Client: My target is UDP-glucose 4-epimerase from Trinickia, possibly just one domain: MALSGSIEGPGWHVSAHTASAPDGYACTVRVAHSGACGEFEHEFKHAVRHRVEREALLAALREGMMWIDHKMAQGFDF

My starting antibody Fv is: VH: QVQLVQSGAEVKKPGSSVKVSCKASGGSYRFFIYEYSWVRQAPGQGLEWMGGIFIVLRLTNYAQKFQGRVTITADESTSTAYMELSSLRSEDTAVYYCARDAGKGALGVWGQGTTVTVSS VL: DIQMTQSPSSVSTSVGDRVTITCRASQDIYDVLAWYQQKPGKAPKLLIYDADELDSGVPSRFSGSGSGTDFTLTISTLQPEDFATYYCQQSLSDNPTFGGGTKVDIK

Modelled complex:
């Protein structure tokens, strides 16, 4: 009973999946990047709880994308 | 600072169809991780939600009133959402807006509106 | 569908007045409610989301309150640019319906 979504690009991946919680939906985000300097992978909980499951998923994916964009701007290192 | 730019005004005959475009540009990178909604407003009337698309989920939802007459699509390569309304009647004369969520289930960015006039 | 009932449908008021607009949902929508301002010939503008959170750049004279079924938009000291029509919208359901609107006019 979960929504999942993923986005891929050159050398990177963002995915998220929802889970039911007492007052809404929680979402887990996974980000991954590989490049010339190695590979990076990170998983975290989306900080904000949402009443609407699809909004939780979209917000989580956007947070994952912000993570990737931030790392790309810094020139990913391990 | 994302902008939604809609196609121009249309004059249509009853029984025909109209397809309105909504191109996202600027600001946010990722057209497909947002929800895009279509909202219309007849002259002197309130706002009426017609439907929306969740591109990453490949999910469209339509208000029951428009089910069967409205089709909402998106083209990721051009960052453009579309709304097509068929079997037009004079009651469909309205301004049609596209809008994007603010990340909190609310429509934070709006297009300029497209006037569709249905007359014989 | 969740029906949203706004009241009043219009109000005549003066610059400097406190204006209160209410919105009632036909069922519990928690805090999943937004408020919009629309001026003639313009697209709506988001003011408040999640019942009481101001959107970026919205003046602090605007505030929202409520949860469950009853919600209020308040303009503490009306300015000339606040004469407009205001709409609430629930987005809990797959059909995010608007209220009928409240026109705030100069007296």
């Amino acid at each position: 009973m979960a929504l999942s979504g993923s986005i891929e690009g050159p050398g990177w991946h963002v995915s998220a999946h929802t889970a039911s919680a007492p007052d809404g939906y929680a979402c887990t985000v996974r980000v991954a990047h590989s490049g010339a300097c190695g590979e990076f992978e990170h998983e975290f909980k989306h900080a904000v709880r949402h009443r609407v499951e699809r909004e939780a998923l979209l917000a989580a994916l956007r947070e994952g994308m912000m993570w990737i964009d931030h790392k790309m701007a810094q020139g990913f290192d391990f | 600072q994302v902008q939604l730019v809609q196609s121009g005004a249309e004059v249509k005959k009853p029984g025909s169809s109209v397809k309105v475009s909504c191109k996202a540009s600027g600001g946010s990178y990722r057209f497909f991780i947002y929800e895009y909604s279509w909202v219309r407003q007849a002259p002197g009337q309130g706002l009426e939600w017609m439907g929306g698309i969740f591109i990453v989920l490949r999910l469209t939802n339509y208000a029951q009133k428009f089910q069967g007459r409205v089709t909402i699509t998106a083209d990721e390569s051009t960052s453009t959402a579309y709304m097509e309304l068929s079997s037009l009647r004079s009651e469909d004369t309205a301004v049609y807006y596209c809008a994007r969520d603010a990340g909190k289930g609310a429509l934070g960015v709006w297009g300029q509106g497209t006037t569709v006039t249905v007359s014989s | 569908d969740i029906q949203m009932t706004q009241s009043p449908s219009s109000v005549s008021t003066s610059v400097g007045d406190r204006v209160t607009i209410t919105c009632r949902a036909s069922q519990d929508i928690y805090d999943v409610l937004a408020w919009y301002q629309q001026k003639p010939g313009k697209a709506p503008k988001l003011l408040i989301y999640d019942a009481d959170e101001l959107d970026s750049g919205v003046p602090s004279r605007f505030s929202g309150s409520g949860s469950g079924t009853d919600f209020t938009l308040t303009i503490s000291t009306l300015q000339p640019e606040d004469f407009a029509t205001y709409y609430c919208q629930q987005s809990l359901s797959d059909n995010p319906t608007f209220g009928g609107g409240t026109k705030v006019d100069i007296k």

Where is the site?

Consultant: It centres on the target's helical stretch from R54 to D69, with loop residues R51 and V52 and a strand carrying I7. Heavy CDR loops cover hydrophobic I7, L57, L58, L61 and M65 and reach R62 and D69, while light loops meet R51 and R54.

All structures and outcomes here are computed and await experimental testing. Numbering is sequential along each chain, and residues not marked heavy or light are the target's. Each step is compared with the incumbent, the best design so far.

Client: Does predicted binding rise with heavy I to M at position 33 and F to D at position 54?

Consultant: No, it stays about flat. Heavy M33 keeps isoleucine's contacts with I7 and R62, including the backbone hydrogen bond, and adds L61 and M65. Heavy D54 retains L58 but loses phenylalanine's contact with R54. Gains and losses may cancel.

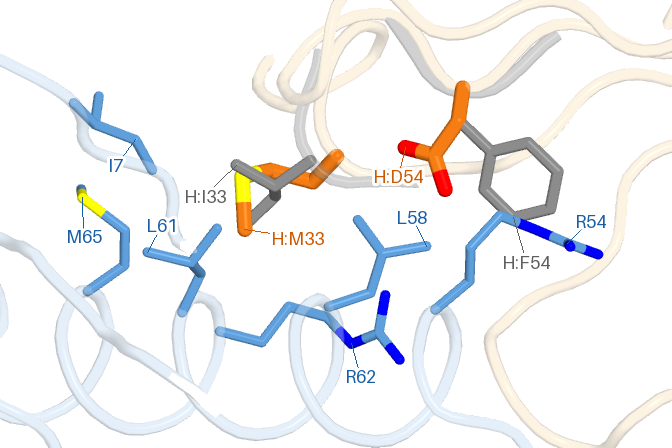
Heavy I33M and F54D near target I7, R54, L58, L61, R62 and M65, with old side chains gray, new ones orange and target residues blue. These views use one predicted model apiece and draw its polar contacts as dashes; the discussion ignores those that don't recur across predictions.

Client: Do light S to Y at position 93 and D to Q at position 94 push predicted affinity up or down?

Consultant: Down. Light S93 makes a backbone hydrogen bond to R54, and light D94 a salt bridge. Neutral glutamine cannot supply that charge pairing, which may matter, but the variant has no reliable placement to inspect.

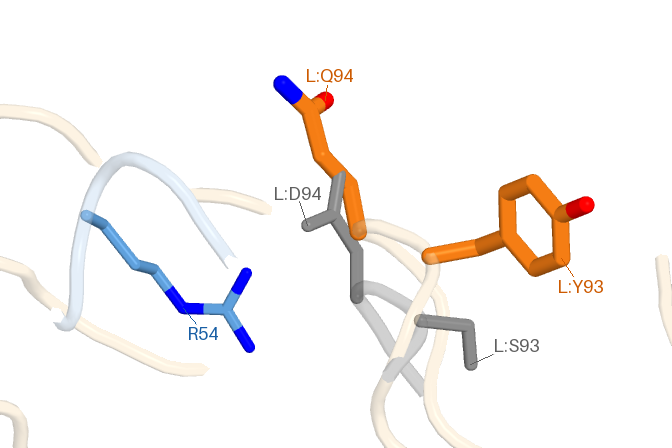
Light S93Y and D94Q beside target R54.

Client: Do heavy I to K at position 33, N to D at position 61 and G to P at position 105 favour modelled binding?

Consultant: They strongly disfavour it. Heavy N61 has no stable contact and heavy G105 only grazes E55. The new arrangement is uncertain, but lysine plausibly brings an unwelcome positive charge between I7 and R62.

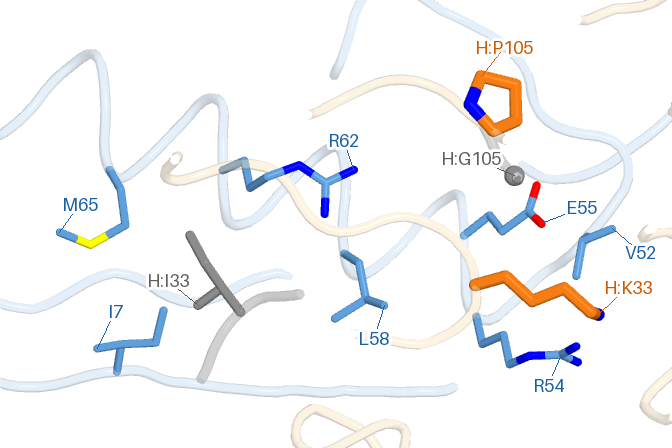
Heavy I33K and G105P overlaid on the incumbent's pose, near target I7, E55 and R62.

Client: Can heavy I to P at position 33 with light S to E at position 93 out-bind the incumbent in the predictions?

Consultant: No, it falls far short, without a dependable pose. Both original residues make backbone hydrogen bonds, to R62 and R54 respectively. Proline restricts the backbone and lacks an amide hydrogen, so it may disturb the heavy loop.

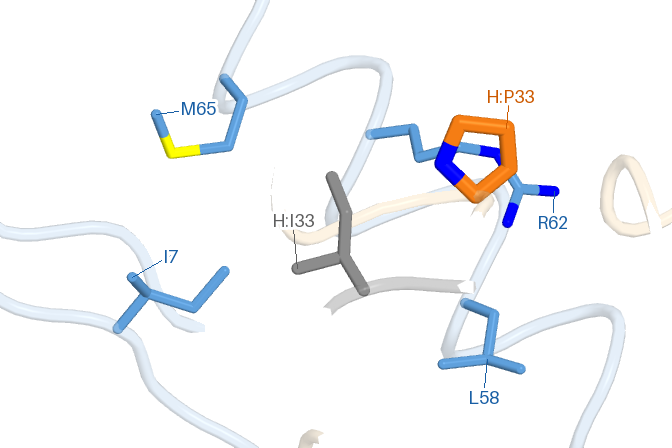
Heavy I33P overlaid on the incumbent's pose, near target I7, L58, R62 and M65.

Client: With heavy R to L at position 30, heavy F to D at position 54 and light L to W at position 92, is the binder predicted to be less sticky?

Consultant: Yes, less sticky, and its position is unresolved. Heavy D54 already appears in a tie, so suspicion leans toward the others: leucine cannot reproduce heavy R30's salt bridge to D69, and tryptophan adds bulk where light L92 skims R51 and V52.

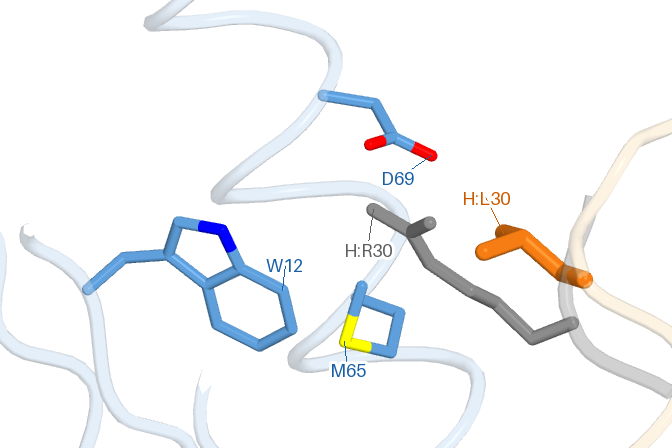
Heavy R30L overlaid on the incumbent's pose, near target W12, M65 and D69.

Client: Determine whether predicted binding rises after heavy R to H at position 30 and I to L at position 33.

Consultant: Yes, it rises, making this the incumbent. Heavy H30 still rests against M65 and swaps the D69 salt bridge for a hydrogen bond. Heavy L33 preserves the I7 and R62 contacts and adds M65. Leucine may fit this hydrophobic patch better, though the mutations share the credit.

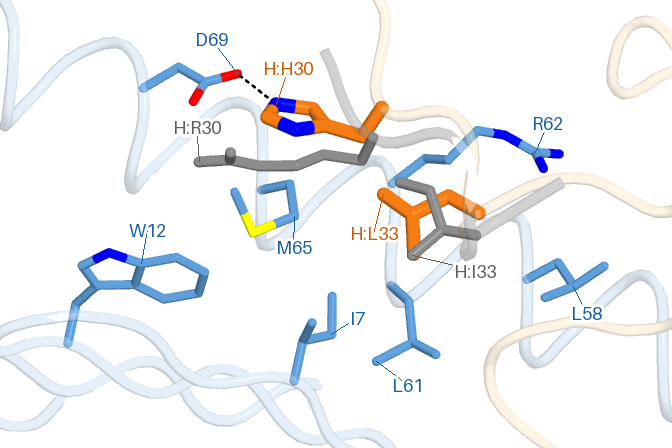
Heavy I33L and R30H near target I7, R62, M65 and D69.

Client: What is your opinion of heavy L to I at position 33, heavy L to F at position 57 and light Y to P at position 30: predicted affinity up or down?

Consultant: Sharply down, with no trustworthy pose. Heavy I33 is compatible with the starting interface, so reverting seems insufficient as an explanation. Phenylalanine may crowd heavy L57's spot against target L57, and proline removes the light Y30 ring from R51.

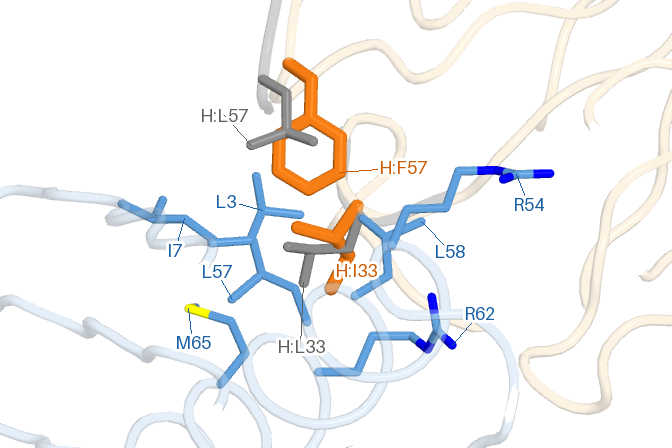
Heavy L33I and L57F near target I7, L57, R62 and M65.

Client: Comment on modelled binding after heavy L to W at position 33, heavy G to N at position 105 and light L to E at position 92.

Consultant: They heavily disfavour it. In the incumbent, heavy G105 hydrogen-bonds to E55 through its backbone and light L92 lies against R51. Either contact could suffer, or tryptophan could overfill the space by I7 and M65. The variant's geometry is too uncertain to tell.

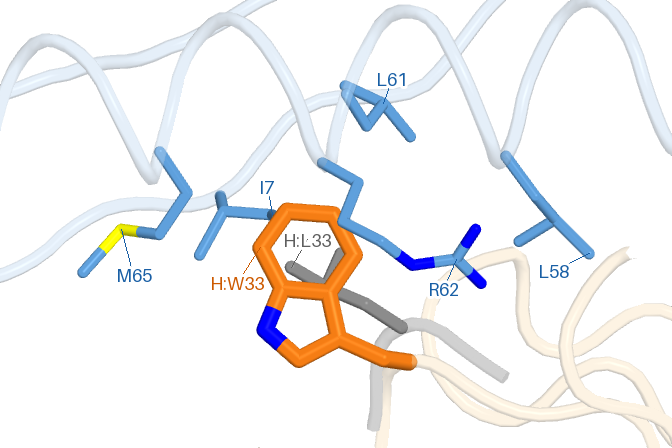
Heavy L33W near target I7, L58, L61, R62 and M65.

Client: Is a variant with heavy Y to W at position 34, F to L at position 54 and G to D at position 103 expected to out-bind the incumbent?

Consultant: Yes, and it takes over. Heavy W34 stays against R62, and heavy L54 against R54 and L58. Where glycine only brushes E55 and R62, heavy D103 forms a salt bridge with R62. Offering that arginine both a broad ring and an opposite charge plausibly helps, although no mutation is isolated.

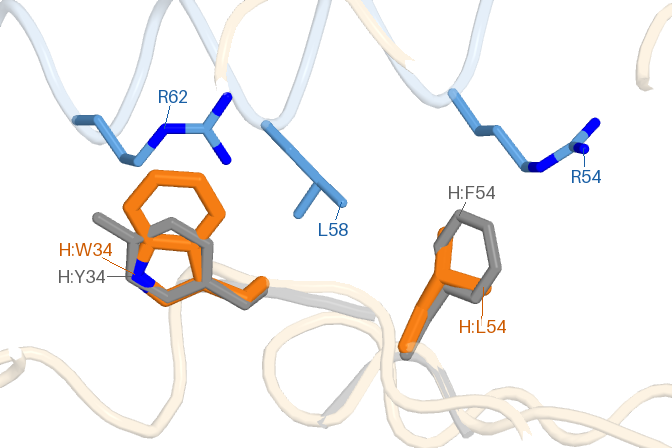
Heavy F54L and Y34W beside target R54, L58 and R62.

Client: Do heavy L to F at position 33 and light P to S at position 96 make the modelled binder less sticky?

Consultant: Yes, less sticky. Heavy F33 touches the same residues as leucine, but heavy H30's hydrogen bond to D69 disappears, perhaps because the ring shifts the loop. Light S96 also loses proline's faint contact with R54.

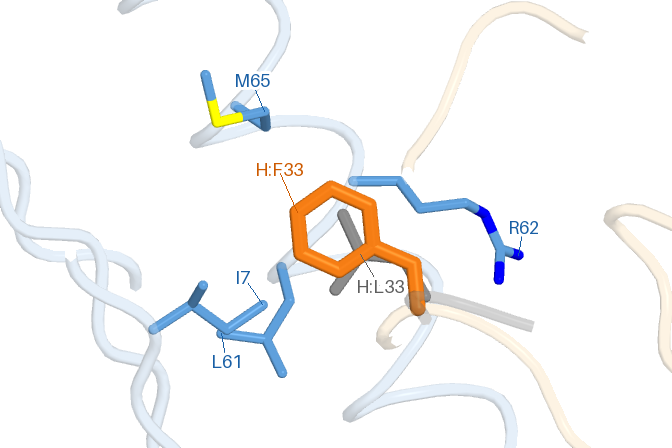
Heavy L33F among target I7, L61, R62 and M65.

Client: Does computed binding rise with light S to Q at position 91 and D to E at position 94?

Consultant: No, it stays roughly level. Light Q91 keeps the backbone hydrogen bond to R54, which needs no particular side chain. Light E94 loses the salt bridge and only grazes R54, so that bridge seems dispensable here.

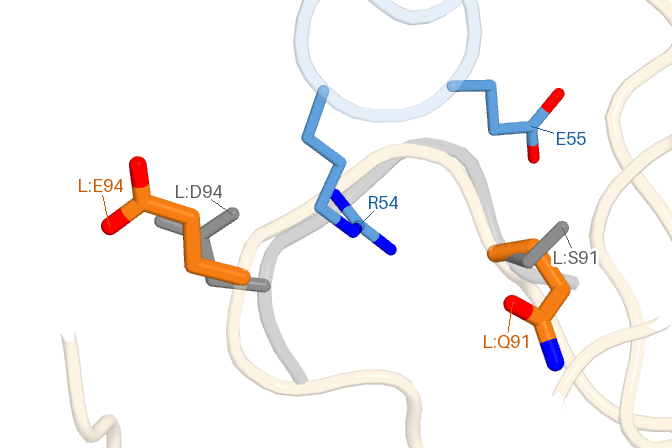
Light S91Q and D94E near target R54 and E55.

Client: Which way do heavy L to G at position 54 and light Y to M at position 30 push predicted affinity?

Consultant: Neither direction, it seems. Heavy G54 gives up R54 and L58, while light M30 still lies along R51. A few neighbouring contacts vanish, but heavy E35 meets R54, heavy L57 reaches L58 and light D31 forms a salt bridge with R51, possibly compensating.

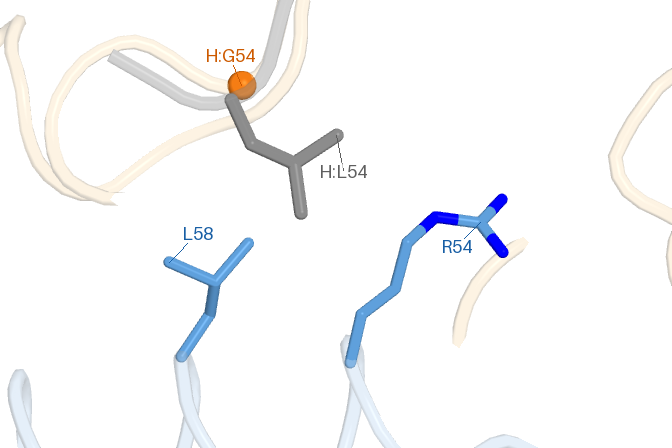
Heavy L54G beside target R54 and L58.

Client: Do heavy F to E at position 32, heavy A to S at position 102 and light L to Y at position 92 favour or disfavour predicted binding?

Consultant: They favour it, and all carry forward. Heavy E32 rests against I7, which phenylalanine no longer steadily touches in the incumbent. Light Y92 turns a glancing R51 contact into real packing, as suits a ring beside arginine. Heavy S102, like alanine, only skims R62, and heavy Y29 gains a hydrogen bond to M65's backbone. Individual contributions remain unclear.

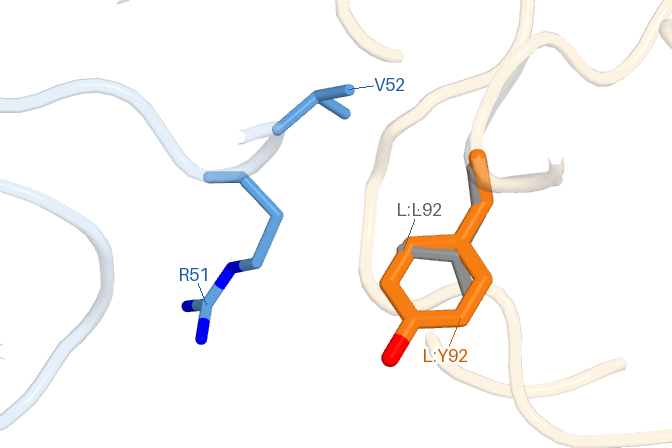
Light L92Y beside target R51 and V52.

Client: Can heavy L to I at position 54, heavy G to A at position 108 and light P to F at position 96 beat the incumbent's predicted binding?

Consultant: No, they roughly tie. Heavy I54 covers R54 and L58 as leucine does, and heavy position 108 still makes no stable contact. Light F96 engages R54 more fully than proline, without evident benefit.

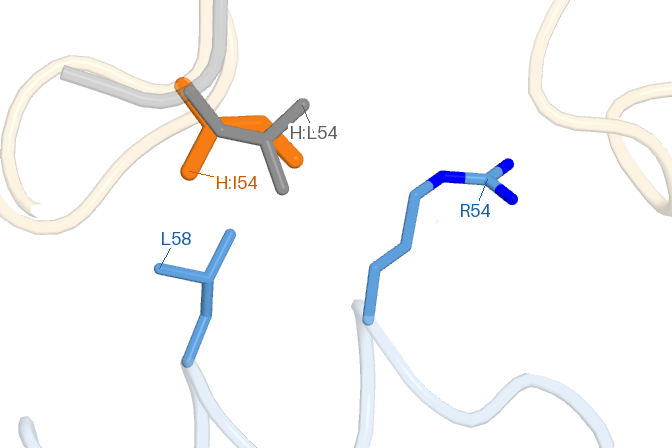
Heavy L54I against target R54 and L58.

Client: Is the binder expected to be less sticky with heavy L to I at position 57, light D to E at position 55 and light P to F at position 96?

Consultant: No, about equally sticky. Heavy I57 keeps target L57 and adds L3, light F96 again meets R54, and light position 55 stays out of contact. Heavy Y29 loses its hold on M65 and D69, perhaps offsetting the gains.

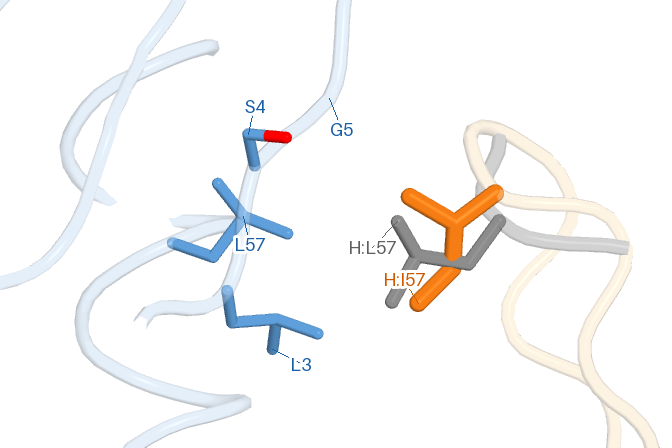
Heavy L57I near target L3, S4, G5 and L57.

Client: Does predicted binding rise after heavy Y to W at position 29, W to M at position 34 and S to R at position 102?

Consultant: No, it falls steeply. Heavy W29 still hydrogen-bonds to D69 and lies against R62, M65 and M66, but lacks tyrosine's bond to M65's backbone. Heavy M34 and R102 only graze R62, whose salt bridge moves from heavy D103 to heavy D101. Heavy D101 and E35 end up near the like-charged E55, and the light chain loses contacts with R51 and R54. Losing the ring and adding positive charge by R62 probably unsettles the interface.

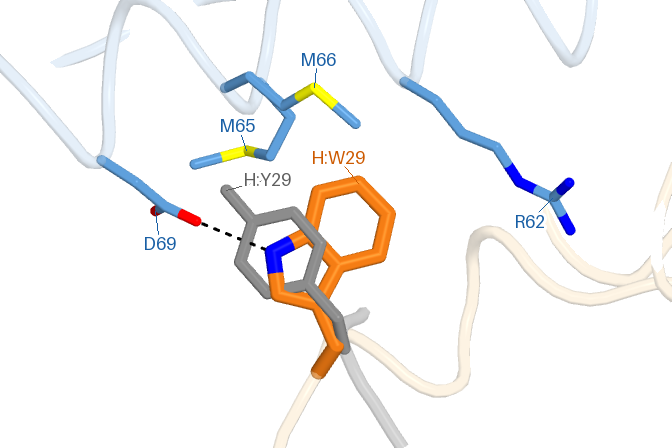
Heavy Y29W near target R62, M65, M66 and D69.

Client: Do heavy L to I at position 54 and D to G at position 101 move computed affinity up or down?

Consultant: Neither, apparently. Heavy I54 again preserves the R54 and L58 contacts. Heavy D101 only brushes L58, so glycine seems to forfeit little.

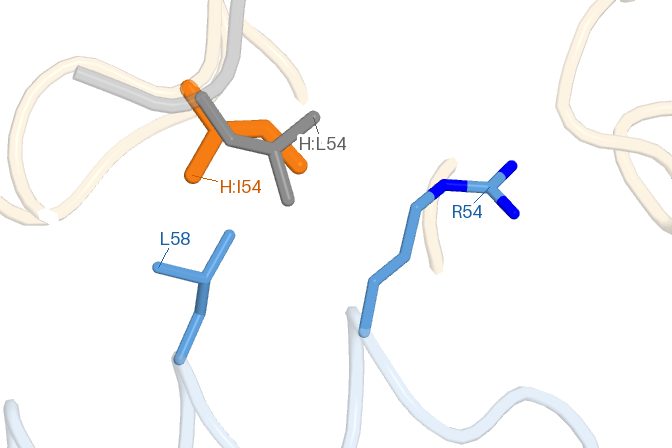
Heavy L54I alongside target R54 and L58.

Client: Comment on predicted binding with heavy L to H at position 54, light Y to P at position 92 and light S to A at position 93.

Consultant: They greatly disfavour it. Heavy H54 hydrogen-bonds to R54 but leaves L58. Light P92 loses R51, light A93 loses the backbone bond to R54, and heavy E35's salt bridge to R54 goes too. Since heavy position 54 tolerates even glycine, I suspect proline distorts the light loop.

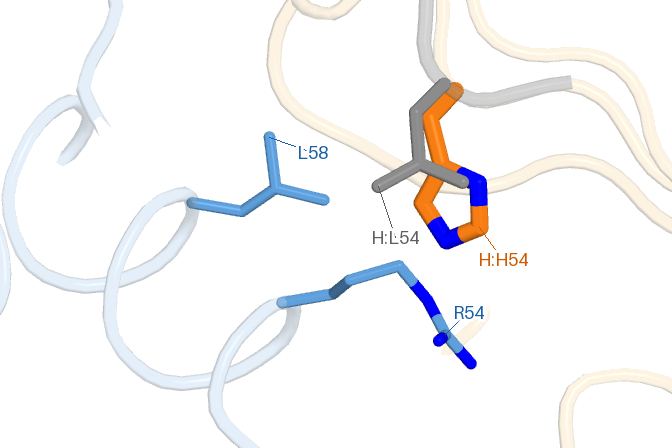
Heavy L54H near target R54 and L58.

Client: Which design is best overall?

Consultant: The incumbent from step 13, predicted to bind far better than the start, with a confidently modelled interface: VH: QVQLVQSGAEVKKPGSSVKVSCKASGGSYHFELWEYSWVRQAPGQGLEWMGGILIVLRLTNYAQKFQGRVTITADESTSTAYMELSSLRSEDTAVYYCARDSDKGALGVWGQGTTVTVSS VL: DIQMTQSPSSVSTSVGDRVTITCRASQDIYDVLAWYQQKPGKAPKLLIYDADELDSGVPSRFSGSGSGTDFTLTISTLQPEDFATYYCQQSYSDNPTFGGGTKVDIK

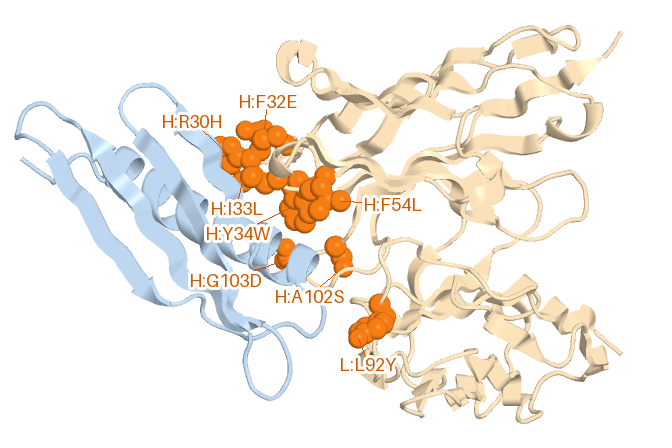
The final complex, target pale blue and binder pale orange, with side chains that differ from the start as orange spheres.

Client: What does this target want from a binder?

Consultant: The predictions favour a medium aliphatic side chain, such as leucine, at heavy position 33, against I7, L61, R62 and M65, with hydrophobic heavy V56 and L57 covering target L61 and L57. They also favour rings and acids around the arginines: heavy W34 and D103 at R62, light Y92 at R51, and heavy E35 at R54, supported by light D94 and the backbones of light S91 and S93. Heavy Y29 and H30 cover the M65 and D69 end. Heavy position 54 is comparatively forgiving.

They argue against aromatics at heavy position 33, positive charge near R62 and new prolines in contacting loops. Because these mutations always come in combination, each individual preference remains an inference.